Side-chain preferences of a minibinder against an actinomycete GDSL-type esterase/lipase

The target is a GDSL-type esterase/lipase family protein from Actinomycetes, possibly one domain of a larger chain. The site addressed here combines a stretch of helical surface with several neighbouring loops, and a 64-residue minibinder meets it with two helices. All structures and outcomes are computed rather than measured, with effects on binding inferred from how well each modelled interface rates.

The target sequence is: MDPAPFLRGGLAGGRIAEEFRAKLPHDTWHTAAIPAGMRLELASRAEAVVLVIETATRNPLAAPTMPDSVSVWCEDERVALLPVSESGGAVTVPLRPDGKTYIVHLPEALGARPTALVPLGGGITPAAQGPRWLAYGDSITQGWSASDPGLTYPAVVARGLALDVWNLGFAGAARGEIAVAQQIAMLEADIISLAFGTNNWTTIPTGPAHLAGILADFVAVVRSGQPRTPILVVGPIVRPEAEQTPNPIGATLATLRAALSAEANRLASADPALAFVDGGRMVTPAQLTDGIHPDDEGHRAMAESVGPALAGLLAAASG

The starting binder sequence is: KRELTDKEKKKIVYGIADKLWFILRELAEEYGLDRLEVAAAHQDYIRSDDYPKFVDEVREELFG

Computed backbone of the complex, before any changes:
């Protein structure tokens, strides 16, 4: 069977459409090649499916804690974890003929691409798609320090709210890239989240007024194609060493978070479908593996804040 | 006038680079240029090898 109808979280060519690759900043297009959060979603009346996978050269920008395995989820539970060879091949995914939805996460570091599905002991069909959530962010949204692609905060929220999440997390990036905003403006979306600001402290130092301007420009580009779609701006989570430490231009992460909050509130005053959630209290320092990236408990803690905020915006949009 | 510390020099150099975004925004509006194309070009420039050279040239002109 052709895997394409089962694919979720991106296009067949990846998370960013080919037409935007030439417009991306160099670092962003390198991380865009990682299939973060890309998966198959199937309804099963079969006992198993043979999944044929092609692999690519290991990508060092993939989240280092992600397994080289197919991770299979049903009803918020991981039901299998199946190793994939670096040379690719066939993996037999266990299923039940119960009509339930199975989520089959692909190994991200291997650039895994499904090429065939062979159902055994019954049939499979593409799962019904929920509302589309475009989750823009950095390495944290991409899933760094989560132990499984099903345990990232976007995956946890998406299962809990039955959302079709598209993970637009870009390690070391997420500085308001205009080409990413242009793609978001052109995609079908029922809800959008914008989670960035951490990399504006260290990677390319940015002042508070500049960061506020970046948010305004990003939102304006998104709104050119998404005039009514709910947008949640997620302030950066705690980074203990950065909160009160000035970057090279004198900005602290606390000051950058405050600038994002103030700008999001200004935008919301004229845009009833835009809201802000403060990221600074979503996780504790103990939930950061390296003072930056949340572990599985930290990702779950983020989901406990982001999930209700998205649910509230979705409810307001429908009613 | 006192001699600037390395920290102060970096602050001025990165501050100039940070303000360039606002300058390009104003010039795009003044000259009728596409605002988003200018923003994308700025993002590409600050990632290129030319950006550190520009920053070093400004530093040399002002403090060298």
């Amino acid at each position: 069977m052709d895997p394409a109808p089962f694919l979720r979280g991106g296009l067949a060519g990846g998370r960013i459409a080919e037409e935007f690759r030439a417009k991306l900043p160099h670092d962003t297009w390198h991380t865009a090649a990682i299939p973060a959060g890309m998966r198959l979603e199937l309804a099963s009346r079969a006992e198993a499916v043979v999944l044929v996978i092609e692999t690519a050269t290991r990508n060092p920008l993939a989240a280092p804690t992600m397994p080289d395995s197919v991770s299979v989820w049903c009803e918020d539970e991981r039901v299998a974890l199946l190793p994939v060879s670096e040379s690719g091949g066939a993996v037999t995914v266990p299923l039940r003929p119960d009509g339930k939805t199975y989520i089959v996460h692909l190994p991200e570091a291997l650039g895994a691409r499904p090429t065939a599905l062979v159902p055994l002991g019954g049939g499979i069909t593409p799962a019904a798609q929920g509302p589309r959530w475009l989750a823009y962010g950095d390495s944290i949204t991409q899933g760094w320090s989560a132990s499984d692609p099903g345990l990232t905060y976007p995956a946890v929220v998406a299962r809990g709210l039955a959302l079709d999440v598209w993970n637009l997390g870009f390690a070391g990036a997420a500085r308001g890239e205009i080409a990413v905003a242009q793609q978001i403006a052109m995609l079908e979306a029922d809800i959008i989240s914008l989670a960035f600001g951490t990399n504006n402290w260290t990677t390319i130092p940015t002042g508070p007024a500049h960061l506020a301007g970046i948010l305004a420009d990003f939102v304006a580009v998104v709104r050119s194609g998404q005039p009514r779609t709910p947008i949640l701006v997620v302030g950066p989570i705690v980074r203990p060493e950065a909160e009160q430490t000035p970057n090279p231009i004198g900005a602290t992460l606390a000051t950058l978070r405050a600038a994002l909050s103030a700008e999001a509130n200004r935008l919301a005053s004229a845009d009833p479908a835009l809201a802000f959630v403060d990221g600074g209290r979503m996780v504790t320092p103990a939930q950061l593996t390296d003072g930056i990236h949340p572990d599985d408990e930290g990702h779950r803690a983020m989901a406990e804040s982001v999930g209700p905020a998205l649910a509230g915006l979705l409810a307001a949009a429908s009613g | 006038k006192r001699e600037l510390t390395d920290k102060e020099k970096k602050k001025i150099v990165y501050g100039i680079a940070d303000k360039l975004w606002f300058i390009l925004r104003e010039l795009a509006e003044e000259y009728g240029l596409d605002r988003l194309e200018v923003a994308a070009a700025h993002q590409d420039y600050i990632r290129s090898d030319d950006y550190p050279k520009f920053v070093d040239e400004v530093r040399e002109e002002l403090f060298g």

Each design edits the working design, the best found so far, and is compared with it. Edited residues always belong to the binder.

The first design changes aspartate 18 to leucine in the first helix. Asp18 hydrogen-bonds to the target's His210 and Gly207 backbone, and packs against its His210 and Ile249. The edit is predicted to be strongly deleterious, and the complex cannot be modelled with confidence. Leucine is similar in size but cannot accept hydrogen bonds, which probably removes an anchor.

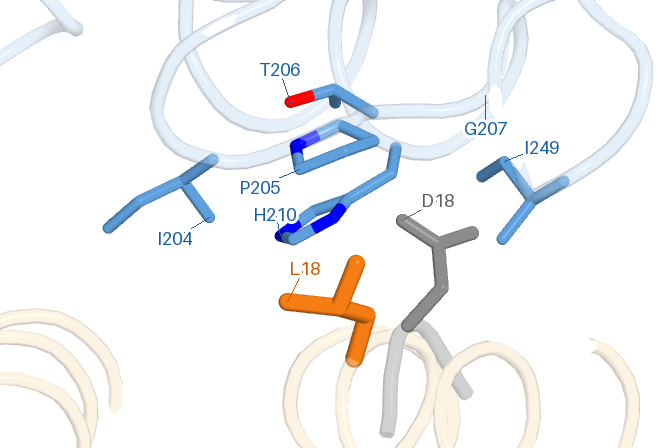
Aspartate 18 (gray) to leucine (orange), with target residues (blue) including Gly207, His210 and Ile249. Throughout, dashed lines are the polar contacts of just the one model drawn; the text counts only contacts that most of the models share.

One turn along, tryptophan 21 to tyrosine replaces a ring lying against the target's His210 and Gly213. This is predicted to be beneficial and becomes the working design. Tyr21 keeps both contacts and adds hydrogen bonds to the target's Asp217 and Gly213 backbone. A smaller ring with a polar tip seems to suit this flat, partly polar helical surface.

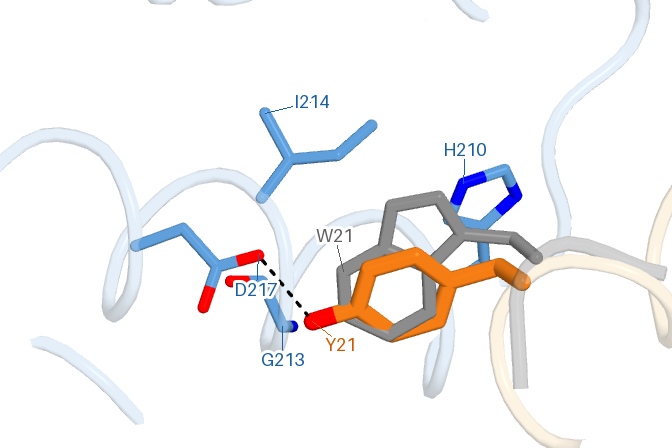
Tryptophan 21 to tyrosine, with target His210, Gly213, Ile214 and Asp217.

The next design combines glycine 15 to isoleucine with leucine 36 to methionine. Gly15, in the first helix, only grazes the target's Ile249, while Leu36, in the second, rests on its Asp217 and Val221. The pair is predicted to be beneficial, and both edits are carried forward. Ile15 packs against Ile249, Met36 additionally reaches the target's Ile178, and the binder's Gln43 gains contact with target Glu177. More buried nonpolar surface is a plausible reason, though neither edit can be credited alone.

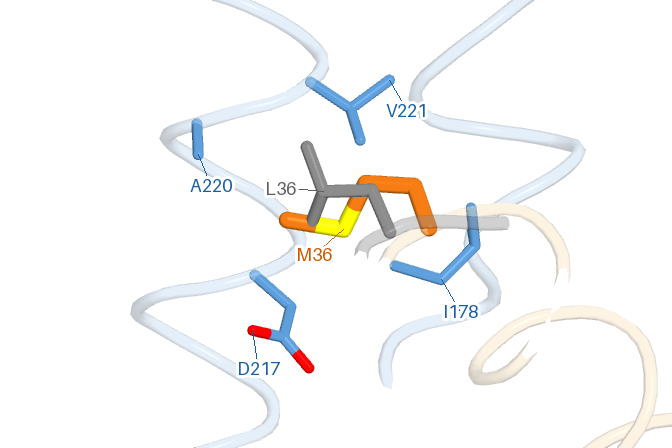
Leucine 36 to methionine, with target Ile178, Asp217, Ala220 and Val221.

Phenylalanine 22 to leucine, methionine 36 to leucine and histidine 42 to tyrosine then enter together. On the target, Phe22 touches Ala209 and His210, Met36 touches Ile178, Asp217 and Val221, and His42 just brushes His210. The prediction is strongly deleterious. With no reliable binding arrangement to inspect, the loss cannot be assigned to one edit.

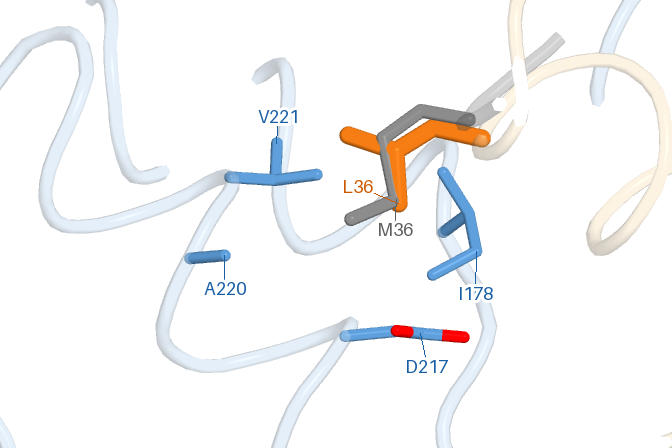
Methionine 36 to leucine, with target Ile178, Asp217, Ala220 and Val221.

Another design takes only phenylalanine 22 to leucine and methionine 36 to leucine, replacing the same two packing residues. It too is predicted to be strongly deleterious. Leu22 retains the target's Ala209 but not His210, Leu36 loses Ile178, and the binder's Tyr21 gives up its hydrogen bond to target Gly213. Thinner packing may outweigh the new contacts, which include a salt bridge from binder Arg25 to target Asp217.

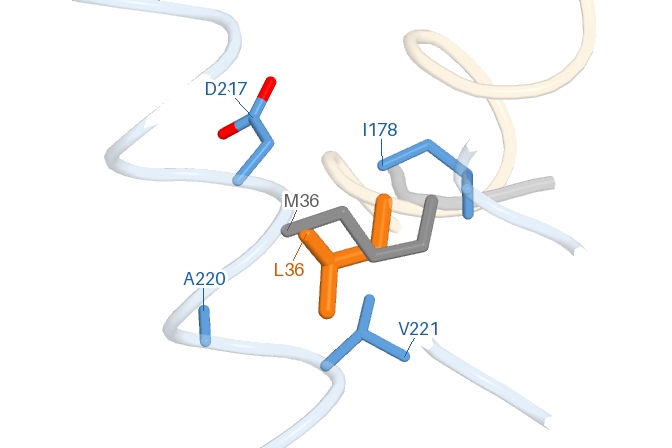
Methionine 36 to leucine, beside target Ile178, Asp217, Ala220 and Val221.

Methionine 36 to leucine is next joined by glutamate 26 to aspartate and arginine 47 to methionine. Met36 has the packing already described, and Glu26 has no stable partner. Arg47, in the second helix, packs near the target's Pro25 and forms salt bridges with its Asp27 and Glu177, but lies close to its like-charged Arg175. The set is predicted to be neutral and is not adopted. Asp26 stays free, Leu36 trades Ile178 for Ala220, and Met47 packs against the target's Pro25, Arg175, Glu177 and Ile204. Relief of repulsion may offset the lost salt bridges.

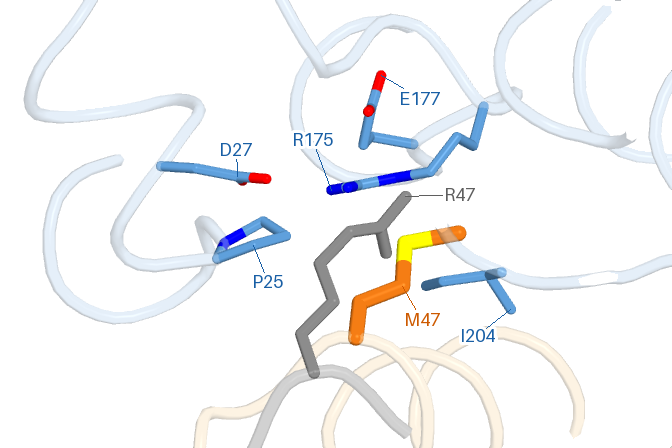
Arginine 47 to methionine, with target Pro25, Asp27, Arg175, Glu177 and Ile204.

Three conservative edits follow: aspartate 18 to glutamate, tyrosine 21 to phenylalanine and arginine 35 to lysine. Asp18 holds the target's Gly207 and His210, Tyr21 bonds to its Gly213 and Asp217, and Arg35, in the second helix, forms a salt bridge with that same Asp217. Together they are predicted to be strongly deleterious, leaving the binder's placement uncertain. Every charge is preserved, so side-chain reach and hydrogen-bond geometry probably matter.

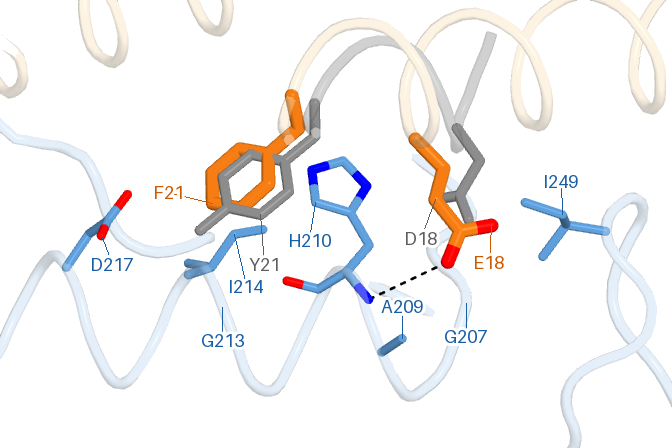
Tyrosine 21 to phenylalanine and aspartate 18 to glutamate, with target residues including Gly207, His210, Gly213 and Asp217.

Methionine 36 to leucine is then paired with alanine 40 to serine, both at second-helix positions touching the target's Ile178. A deleterious effect is predicted. Leu36 keeps only Asp217 and Val221, while Ser40 still meets Ile178. A hydroxyl may sit poorly against this nonpolar side chain, although its effect is not isolated.

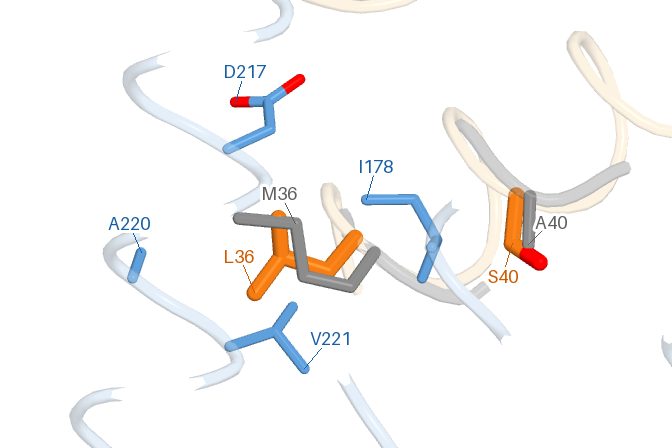
Methionine 36 to leucine and alanine 40 to serine, with target Ile178, Asp217, Ala220 and Val221.

Phenylalanine 22 to leucine, made alone, removes the ring that covers the target's Ala209 and His210. The result is predicted to be strongly deleterious, and no dependable model of the complex emerges. In this sequence context, the aromatic ring apparently helps to seat the binder.

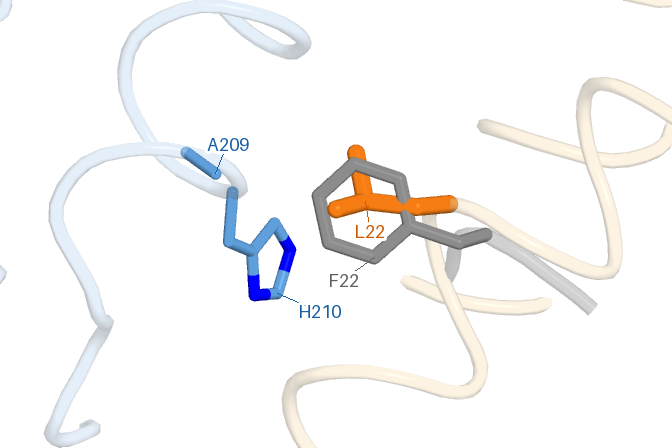
Phenylalanine 22 to leucine, with target Ala209 and His210.

The following design adds valine 13 to phenylalanine, in the first helix, to phenylalanine 22 to leucine and methionine 36 to leucine. Val13 has no lasting target contact, whereas Phe22 and Met36 pack as before. This combination is predicted to be beneficial, and all three edits enter the working design. Leu22 touches the target's Ala209, and Leu36 its Asp217, Ala220 and Val221. The binder's Arg47 gains the target's Lys23 and a hydrogen bond to its Ala22 backbone, while some binder contacts with target Pro248, Ile249 and Asp217 lapse. Since the two leucines fared badly without it, Phe13 makes the difference. Yet it has no steady contact either, so the contacts do not explain its effect; it may act through the binder's own packing.

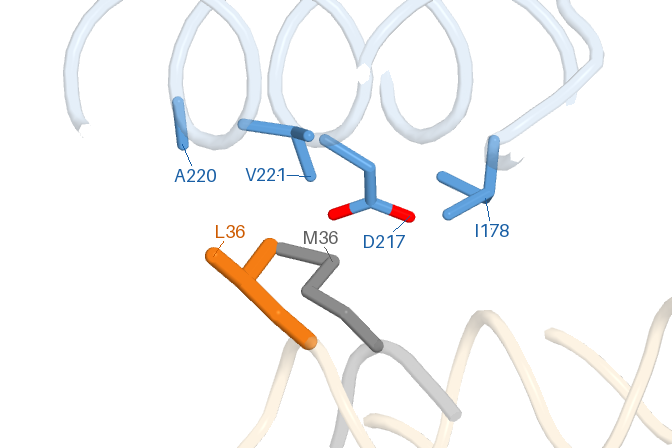
Methionine 36 to leucine, shown with target Ile178, Asp217, Ala220 and Val221.

Histidine 42 to asparagine alters a second-helix residue that scarcely reaches the target's His210. The edit is predicted to be strongly deleterious. Asn42 makes no persistent contact, and binder Arg47 leaves target Lys23, while binder Arg25 gains target Gly213 and Asp217. These small shifts do not account for so large a loss.

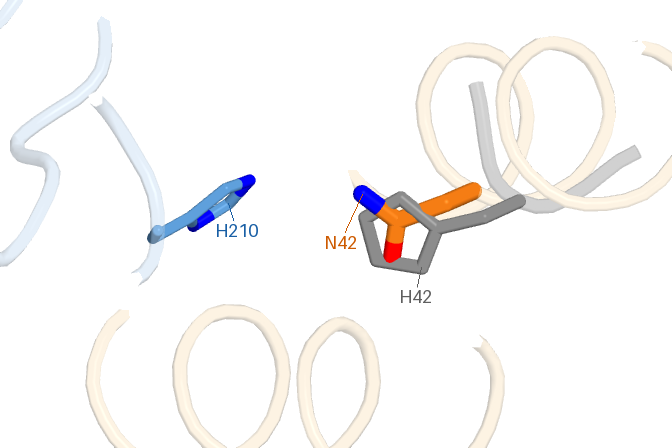
Histidine 42 to asparagine, with target His210.

Leucine 22 to methionine comes with glutamine 43 to methionine. Leu22 rests on the target's Ala209, and Gln43, in the second helix, hydrogen-bonds to its Gly176 and Ile178 backbone. Here the predicted effect is strongly deleterious. Met22 preserves its contact, but Met43 merely packs against target Glu177. Losing the amide's bonds to the loop is the likelier cause, though the edits are not separated.

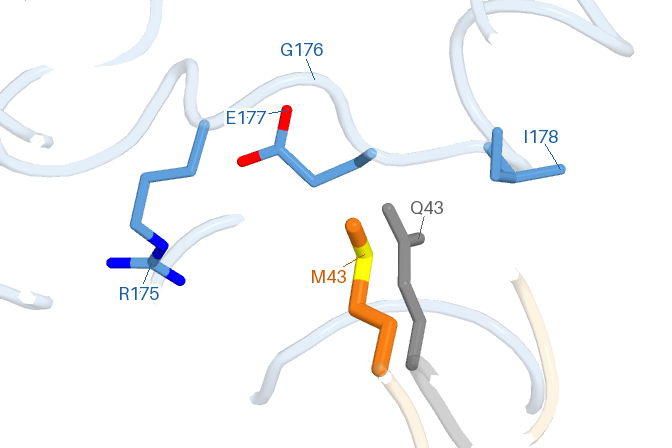
Glutamine 43 to methionine, with target Arg175, Gly176, Glu177 and Ile178.

Isoleucine 15 to alanine and tyrosine 21 to phenylalanine trim, respectively, the packing on target Ile249 and the hydroxyl bonded to target Gly213 and Asp217. The pair is predicted to be neutral, so the working design stands. Ala15 hardly reaches Ile249, and Phe21 keeps its packing on His210 and Gly213 without hydrogen bonds. New salt bridges, from binder Arg25 to target Asp217 and binder Asp44 to target Lys23, may compensate. This tolerance hints that the earlier loss involving Phe21 arose from Glu18 or Lys35.

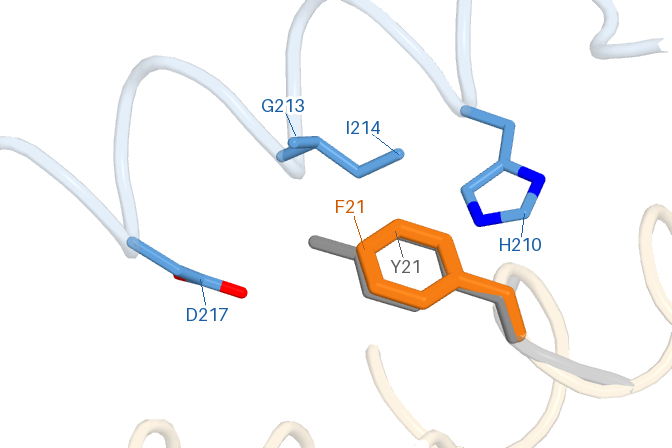
Tyrosine 21 to phenylalanine, with target His210, Gly213, Ile214 and Asp217.

Arginine 35 to phenylalanine replaces a salt-bridge partner of the target's Asp217. This edit is predicted to be strongly deleterious. Phe35 finds no stable partner, binder Leu36 loses target Asp217 and Ala220, and binder Tyr21 loses its bond to target Gly213. The charge pair probably holds neighbouring contacts in register.

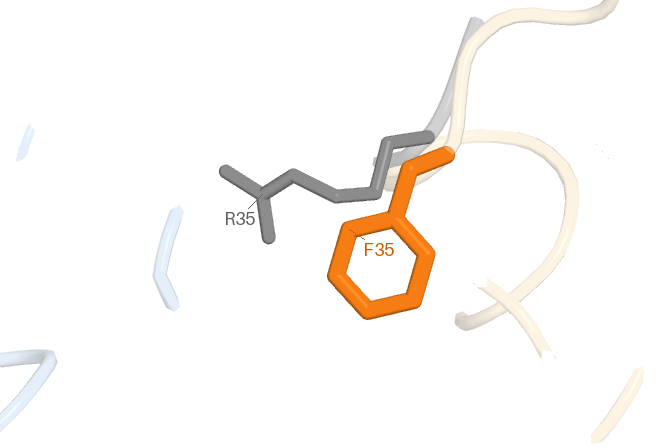
Arginine 35 to phenylalanine, with the old binder laid onto the new pose and no target residue close enough to draw.

The best design overall carries Phe13, Ile15, Tyr21 and Leu22, with position 36 back at leucine. Its interface is modelled with confidence and is predicted to be far better than that of the start.

Its sequence is: KRELTDKEKKKIFYIIADKLYLILRELAEEYGLDRLEVAAAHQDYIRSDDYPKFVDEVREELFG

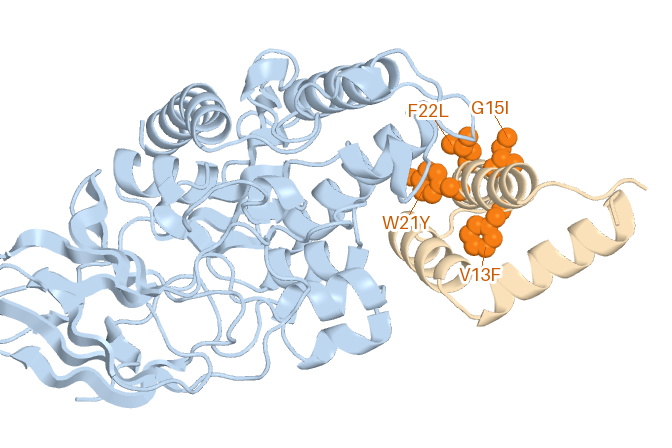
The final complex, with the target pale blue, the binder pale orange and side chains that differ from the start as orange spheres.

The predictions favor a binder with precise polar anchors: aspartate at 18 for the target's Gly207 and His210, arginine at 35 for its Asp217, and probably glutamine at 43 for its Gly176 and Ile178 backbone. Around these, they favor tyrosine or phenylalanine at 21 over target His210 and Gly213, and nonpolar residues at 15, 36 and 40 against target Ile249, Val221 and Ile178, respectively. Binder position 47 appears more permissive, while His42 is best retained despite its slight contact. The models argue against making the anchors hydrophobic, against assuming that equal charge means an equal fit, and against leucine at 22 unless phenylalanine at 13 accompanies it, as in the best design.